Interviewer: The surface our minibinder covers spans a helix and neighboring strands and loops on a Crocinitomicaceae type I restriction enzyme R protein N-terminal domain-containing protein.

The target is MFPLLNLPKAELKIKDQKIWDILRKKYVLLTPEEWVRQHYIHYMTTYLGYSKNLMKSEYQVKYNQMAKRCDIVLFNTLLKPTVIVECKAPHIKITADTFYQIAKYHATLNADLLILTNGIQHVHALINSKENKIDFIQEPLTMAQLNDFTT

The starting binder is MSFYFSSGELPKTPAERKEFALEKGLEVLKERGKEEKLEKLKKEINSFDDIFNSSNWILIFFLILYFILIN

In silico complex, binder last:
């Protein structure tokens, strides 16, 4: 039994210990981390207005001949990463150390919004590189808010 | 909760970055009436000593500070 998350209830497709991934369009092994990832994808697409067509899960982004895997990434229409989400299993405590991995991706990808979640605790860091400002916001931006931030 | 500072004030050596983080962290703790958390801040900064070699040190420092303030 997977734990109750601090995320909206999701109608997820589960079959034979696999869970449907709406981004990769296939069943993948259901793990505690995958439970969190699929709930977060549902949250983004159903509640926050993010377009599936601009999102990837478990996706390798190449930069300077290095491959870096993002748990969930949103691209803008210029195919640049704008949101990166790192998902952990619910029993993994969210600390500064656990955020370190996603910070490395920011150094190479220059995403606007970095999110770390274990499905219970969530950290949302909104990066304004022009003003040398980081805003830790209580809720992730909707797609509309993200568009306003980036124009 | 927002953290910022001018890019022209950023230290470049790991030792200078660590000292800057301690000074800025104390300043923020005083502004928010959380001076009792100074020892925790020192402990966390020392446990992440190697991050001050990284170009991402400021993001990690702000994250440390954020978690101290919310707990």
């Amino acid at each position: 039994m997977f734990p109750l998350l601090n995320l909206p209830k999701a109608e997820l497709k589960i079959k034979d210990q696999k869970i449907w991934d709406i981004l990769r369009k296939k069943y993948v092994l259901l793990t505690p981390e995958e439970w969190v990832r699929q709930h977060y994808i549902h949250y983004m697409t159903t509640y926050l207005g993010y377009s599936k067509n601009l999102m990837k899960s478990e996706y390798q982004v190449k930069y300077n001949q290095m491959a870096k895997r993002c748990d969930i990434v949103l691209f803008n229409t210029l195919l640049k990463p704008t949101v990166i989400v790192e998902c952990k299993a619910p029993h993994i405590k969210i600390t500064a150390d656990t955020f370190y991995q996603i910070a490395k991706y920011h150094a190479t990808l220059n995403a606007d919004l970095l999110i770390l979640t274990n499905g219970i605790q969530h950290v949302h860091a909104l990066i304004n590189s022009k003003e040398n400002k980081i805003d830790f916001i209580q809720e992730p931006l909707t797609m509309a808010q993200l568009n306003d931030f980036t124009t | 909760m927002s953290f910022y500072f001018s890019s022209g004030e950023l230290p470049k050596t790991p030792a200078e970055r660590k000292e800057f983080a301690l000074e800025k962290g104390l300043e923020v703790l005083k502004e928010r009436g959380k001076e009792e958390k100074l020892e925790k801040l020192k402990k966390e900064i020392n446990s992440f000593d190697d991050i001050f070699n990284s170009s991402n040190w400021i993001l990690i420092f702000f994250l440390i500070l954020y978690f101290i303030l919310i707990n």

How do they meet?

Designer: The binder's first strand pairs with the target's strand around Ile134 and Phe136, while its fourth helix lies against the target's Phe99, Tyr100 and Ala103. All structures and outcomes here are computational predictions, not measurements.

Interviewer: The first candidate combines N56F, L63F and F67Q. The binder's loop residue Asn56 hydrogen-bonds to the target's Ala103 backbone and touches Ala107. In the fourth helix, Leu63 meets the target's Phe99 and Phe136, and Phe67 its Ile94, Thr95, Ala96 and Val123.

Designer: It ranks far lower, with no reliable pose, and I can't blame any single edit. The starting design remains the incumbent, our best so far.

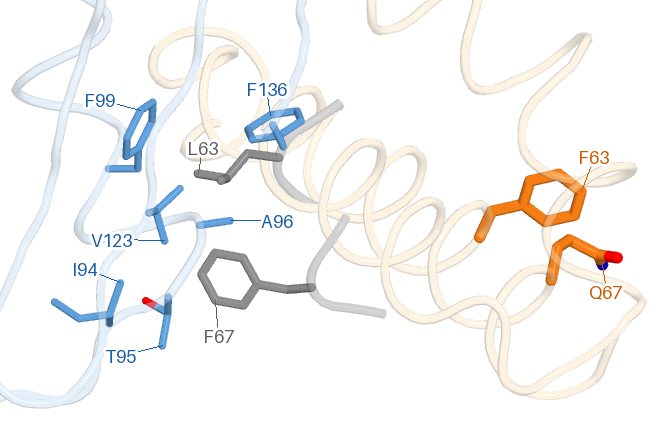
L63F and F67Q overlaid on the earlier pose near target Ile94, Phe99 and Phe136, with old side chains gray, new ones orange and target residues blue. Here and below, any dashes link polar atoms that lie close in one sampled model; some don't hold up in repeat predictions, and the text doesn't count them.

Interviewer: And F67Q alone, replacing that ring beside the target's Ile94 and Val123?

Designer: It is predicted to strengthen binding and becomes the incumbent. Gln67 hydrogen-bonds to the target's Ile94 backbone and touches Phe99, so an amide may suit this exposed backbone. The binder's Phe5 also gains a backbone hydrogen bond with target Asn132.

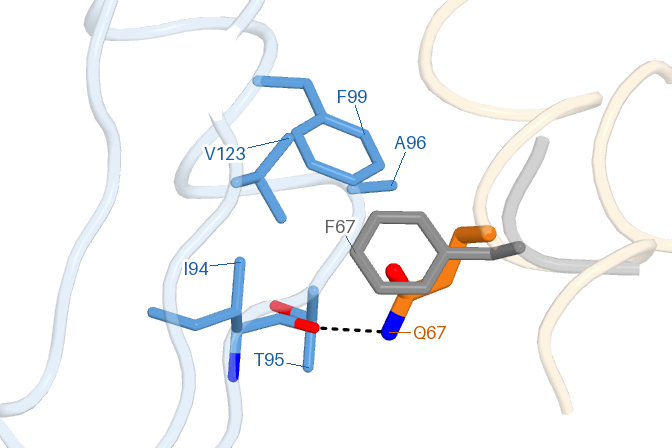
F67Q beside target Ile94 and Phe99.

Interviewer: What about E44Y, F62Y and Y66L? Glu44, in the second helix, grazes the target's Ala96. In the fourth, Phe62 contacts the target's Ile134, and Tyr66 its Val123 and Phe136.

Designer: The trio underperforms badly in silico. Its placement is uncertain, and the edits' effects can't be separated here.

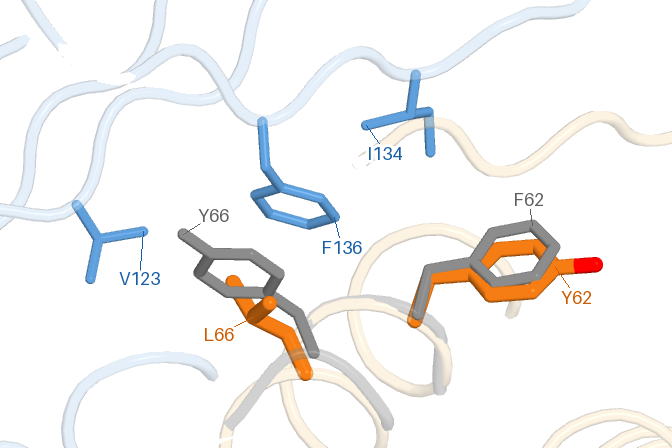
Y66L and F62Y near target Val123, Ile134 and Phe136.

Interviewer: Suppose Y66K alone replaces the ring against the target's Val123 and Phe136.

Designer: That ranks much lower, without a dependable pose. A flexible, charged lysine probably covers this nonpolar patch poorly.

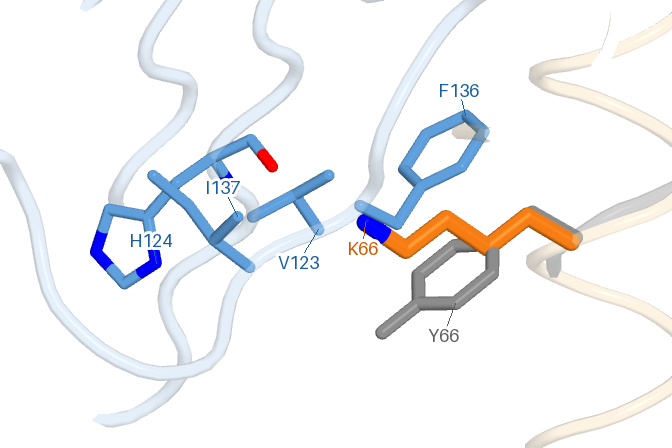
Y66K overlaid on the earlier pose near target Val123 and Phe136.

Interviewer: Take Y4Q, I64V and Y66L. Besides Tyr66's contacts, the binder's strand residue Tyr4 rests on target Lys133, and its helical Ile64 on target Ala96.

Designer: Predicted binding weakens sharply, and no convincing complex emerges. Y66L recurs, but again it has company.

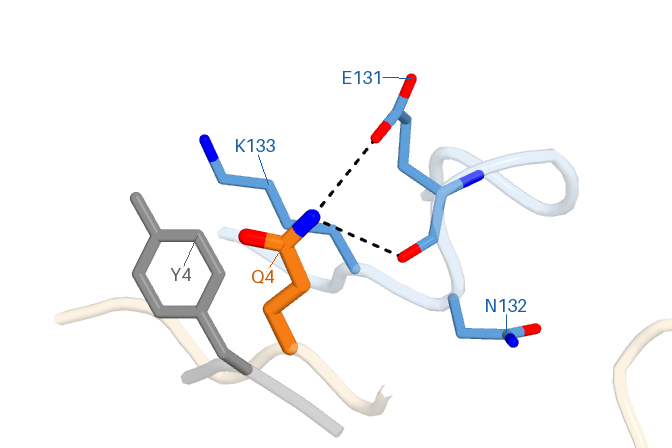
Y4Q near target Asn132 and Lys133.

Interviewer: How does F3M fare? The binder's Phe3 pairs its backbone with the target's Ile134 and leans on Phe136.

Designer: It ranks far below the incumbent, with no settled pose. Methionine is hydrophobic too, but a rigid ring may brace the strand better.

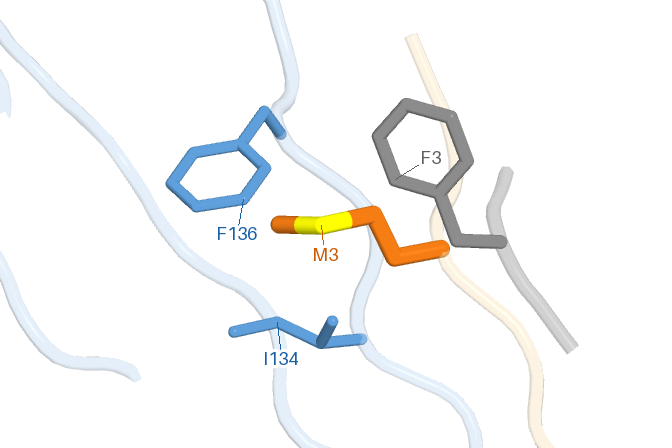
F3M beside target Ile134 and Phe136.

Interviewer: And Y66L by itself, at the contact with target Val123 and Phe136?

Designer: It underperforms heavily in silico, leaving the pose unresolved. So hydrophobicity alone seems insufficient. This edit could account for both earlier losses that include it, though its companions aren't cleared.

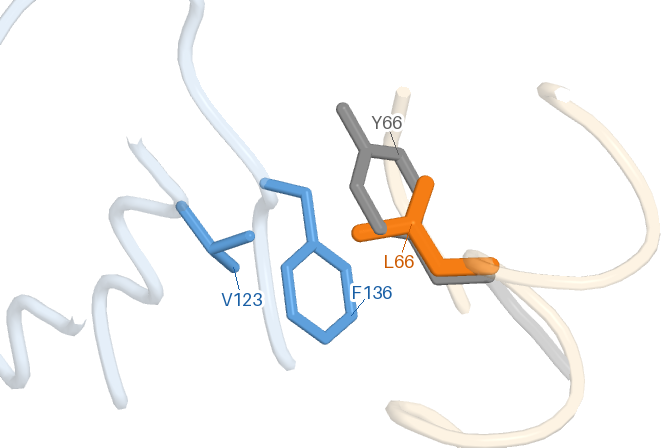
Y66L beside target Val123 and Phe136.

Interviewer: Y66W offers those same target residues a larger ring.

Designer: It too ranks far lower and finds no trustworthy placement. With lysine, leucine and tryptophan all losing, I infer a need for tyrosine's particular shape or hydroxyl.

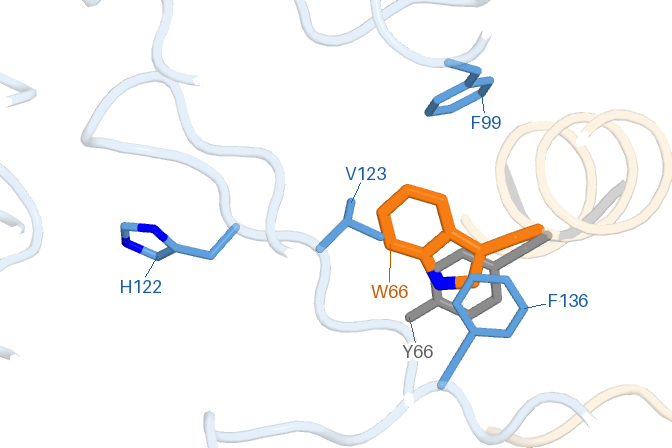
Y66W overlaid on the earlier pose near target Phe99, Val123 and Phe136.

Interviewer: Consider M1R, S2E and Y4F in the binder's strand. Met1 pairs with the target's Phe136 backbone, Ser2 hydrogen-bonds to its Asp135, and Tyr4 touches its Lys133.

Designer: Together they are predicted to weaken binding greatly, with no reliable pose. Glutamate could repel the target's Asp135, but that edit isn't isolated.

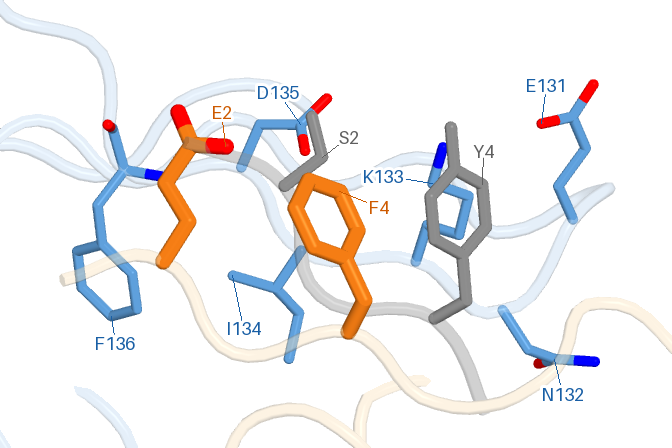
Y4F and S2E near target Lys133 and Asp135.

Interviewer: What of F5D, L63I and I64L? Phe5, just past the strand, bonds to the target's Asn132 backbone and touches Asn132, Lys133 and Ile134. Leu63 meets the target's Phe99 and Phe136, and Ile64 its Ala96.

Designer: This candidate ranks much lower, its position in doubt. Trading a ring for a charge might cost packing, though either helix edit could also be responsible.

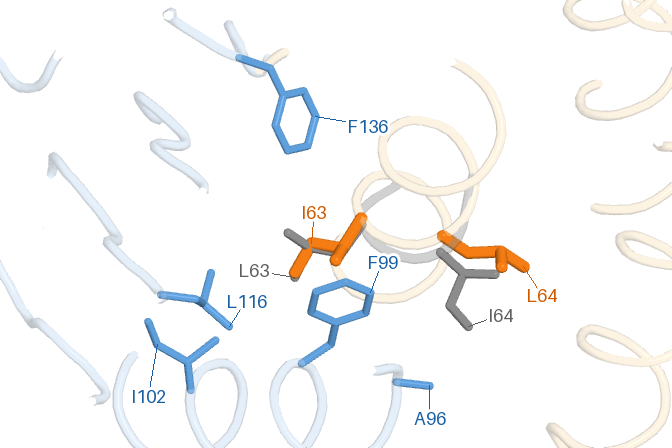
L63I and I64L overlaid on the earlier pose near target Ala96, Phe99 and Phe136.

Interviewer: Now L63F alone, where leucine contacts the target's Phe99 and Phe136.

Designer: It outperforms the incumbent in silico by a wide margin and replaces it. Phe63 keeps both partners and adds the target's Ile94, Thr95, Ala96 and Val123, which the binder's Phe67 originally touched. The ring probably fills a hollow that leucine only partly occupies. Meanwhile the binder's Tyr66 loses contact with target Val123.

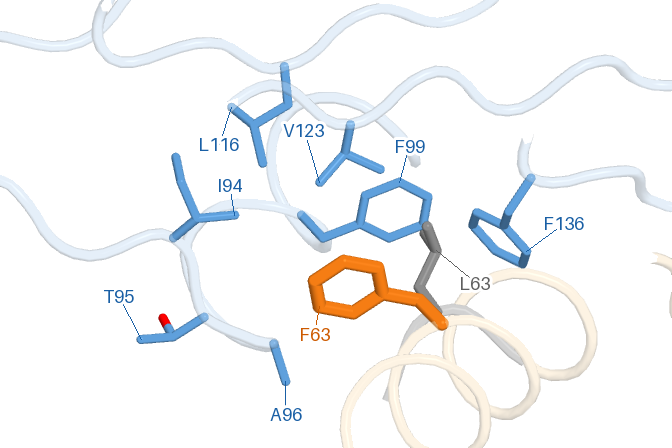
L63F among target Ile94, Ala96, Phe99, Val123 and Phe136.

Interviewer: Back in the strand, F3L changes the residue that meets target Ile134 and Phe136.

Designer: It ranks far lower, although Leu3 keeps the backbone bond and the packing. The contacts don't explain the drop, but both leucine and methionine losing suggests a ring matters here.

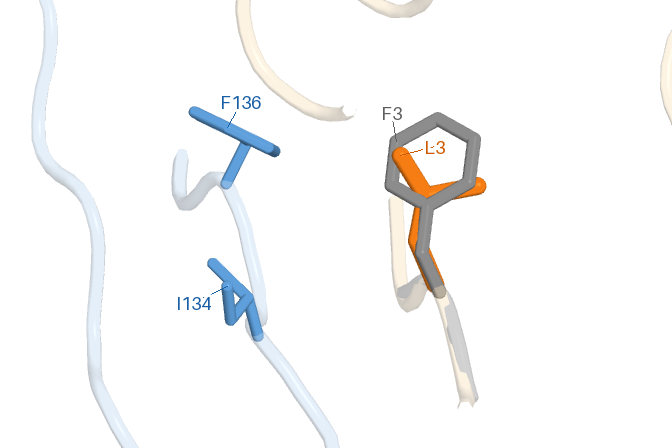
F3L beside target Ile134 and Phe136.

Interviewer: F62W enlarges the helix residue touching target Ile134.

Designer: It is predicted to weaken binding. Trp62 reaches the target's Phe136 as well as Ile134, so extra contact is no guarantee. Perhaps its bulk fits awkwardly.

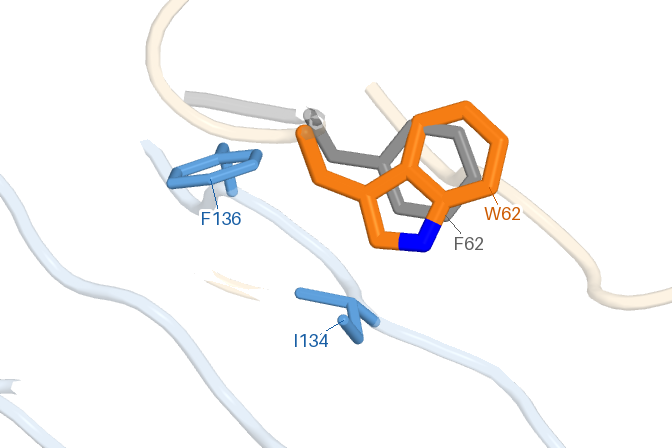
F62W beside target Ile134 and Phe136.

Interviewer: How about F48Y, N56F and L59I? The binder's loop residue Phe48 touches target Ala96, Asp97 and Tyr100. Asn56 bonds to the target's Ala103 backbone and touches Ala107, while helical Leu59 meets its Phe99, Ala103 and Ile134.

Designer: The set ranks higher and is carried forward. Phe56 gives up the hydrogen bond but spreads across the target's Tyr63, Tyr100, Ala103, Lys104 and Ala107. Ile59 adds target His106, and Tyr48 loses target Tyr100. Broader nonpolar coverage may explain the gain, but the credit belongs to the group. The incumbent now contains all the first candidate's edits, so that loss didn't rule them out.

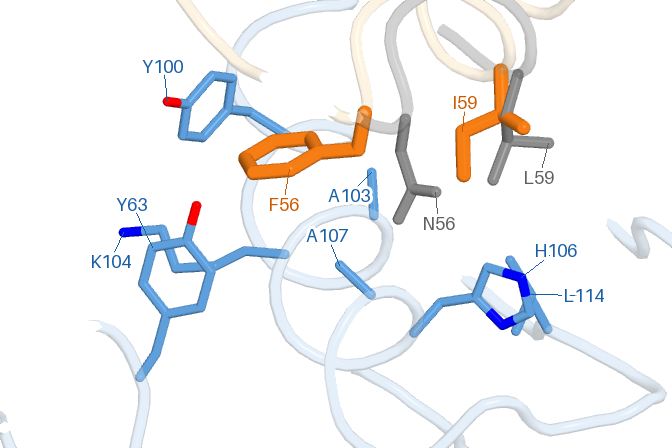
L59I and N56F near target Tyr63, Tyr100, Ala103 and His106.

Interviewer: S54M alters a binder loop serine that only brushes target Tyr100.

Designer: It underperforms severely in silico, with no credible pose. So light a contact doesn't explain that; serine may help shape the loop.

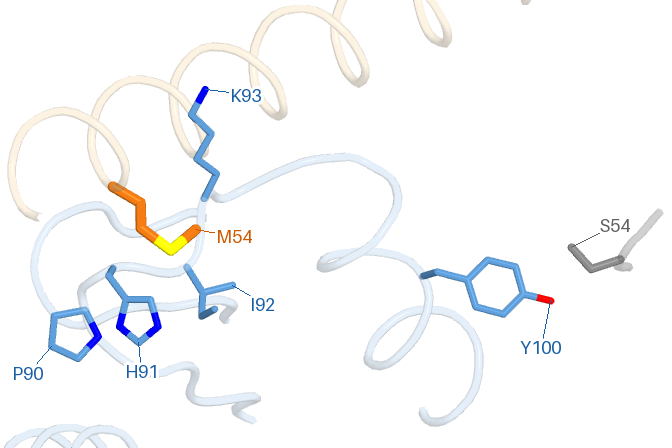
S54M overlaid on the earlier pose near target Lys93 and Tyr100.

Interviewer: E19K reverses a charge in the binder's first helix, where Glu19 has no consistent target contact.

Designer: It ranks far lower and lacks a stable placement. The interface offers no reason. It could disturb the binder's own fold, or reflect a fragile prediction.

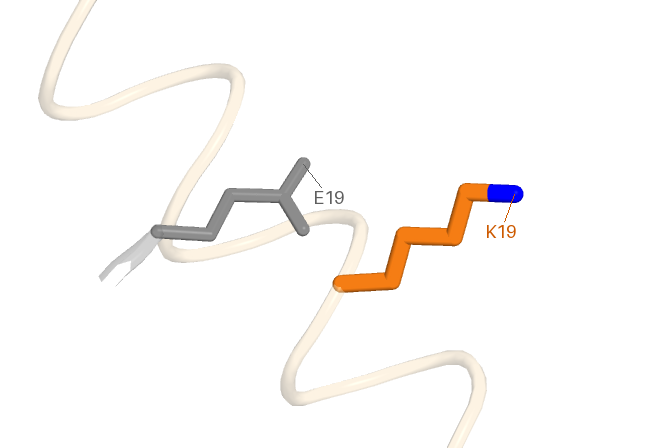
E19K overlaid on the earlier pose, with no target residue close enough to draw.

Interviewer: And I64M, where the binder's isoleucine touches target Ala96?

Designer: It ranks about level, so the incumbent stays. Met64 keeps that contact, which apparently accommodates either side chain.

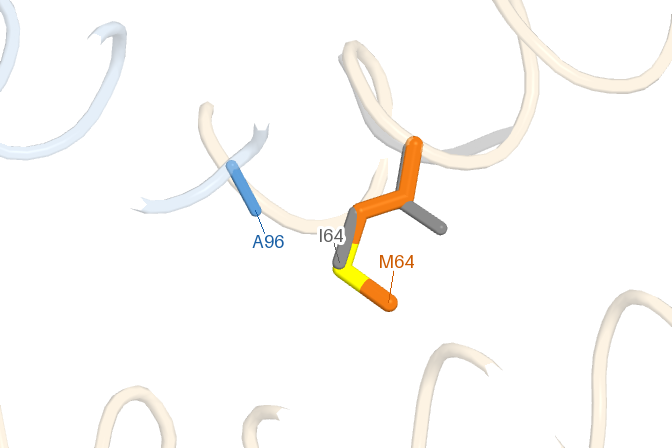
I64M beside target Ala96.

Interviewer: Which design comes out best overall?

Designer: The one carrying F48Y, N56F, L59I, L63F and F67Q. It ranks far above the start, with a confidently predicted interface.

Its sequence is MSFYFSSGELPKTPAERKEFALEKGLEVLKERGKEEKLEKLKKEINSYDDIFNSSFWIIIFFFILYQILIN

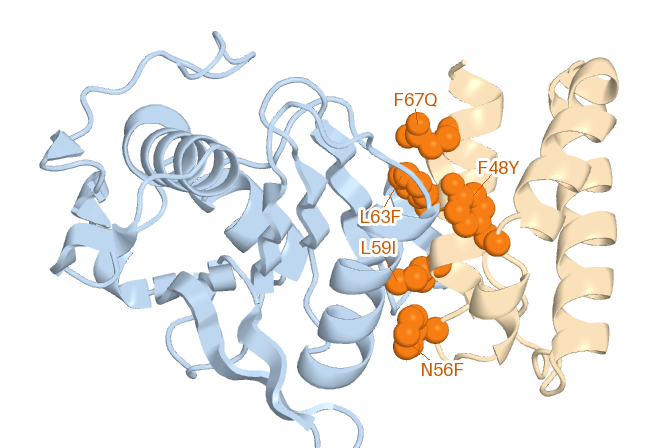
The final complex, with the target pale blue, the binder pale orange and side chains changed from the start as orange spheres.

Interviewer: What does this target want from a binder?

Designer: The predictions favor backbone pairing with the target from Asn132 to Phe136, with binder Ser2 bonding to Asp135, beside a largely aromatic face. On the binder, they favor phenylalanine at 63 for the hollow around target Phe99 and Val123, Phe3 and Tyr66 against target Phe136, and Phe62 against target Ile134. Glutamine is preferred to phenylalanine at 67, although its hydrogen bond isn't among the final contacts. Tyr48, Phe56 and Ile59, along the target's helix, are supported as a set, and position 64 accepts isoleucine or methionine.

They disfavor swapping the rings at binder positions 3 and 66 for aliphatic chains, lysine at 66, and tryptophan at 62 or 66. They also argue against methionine at 54 and lysine at 19, even though the original residues there make little or no contact with the target.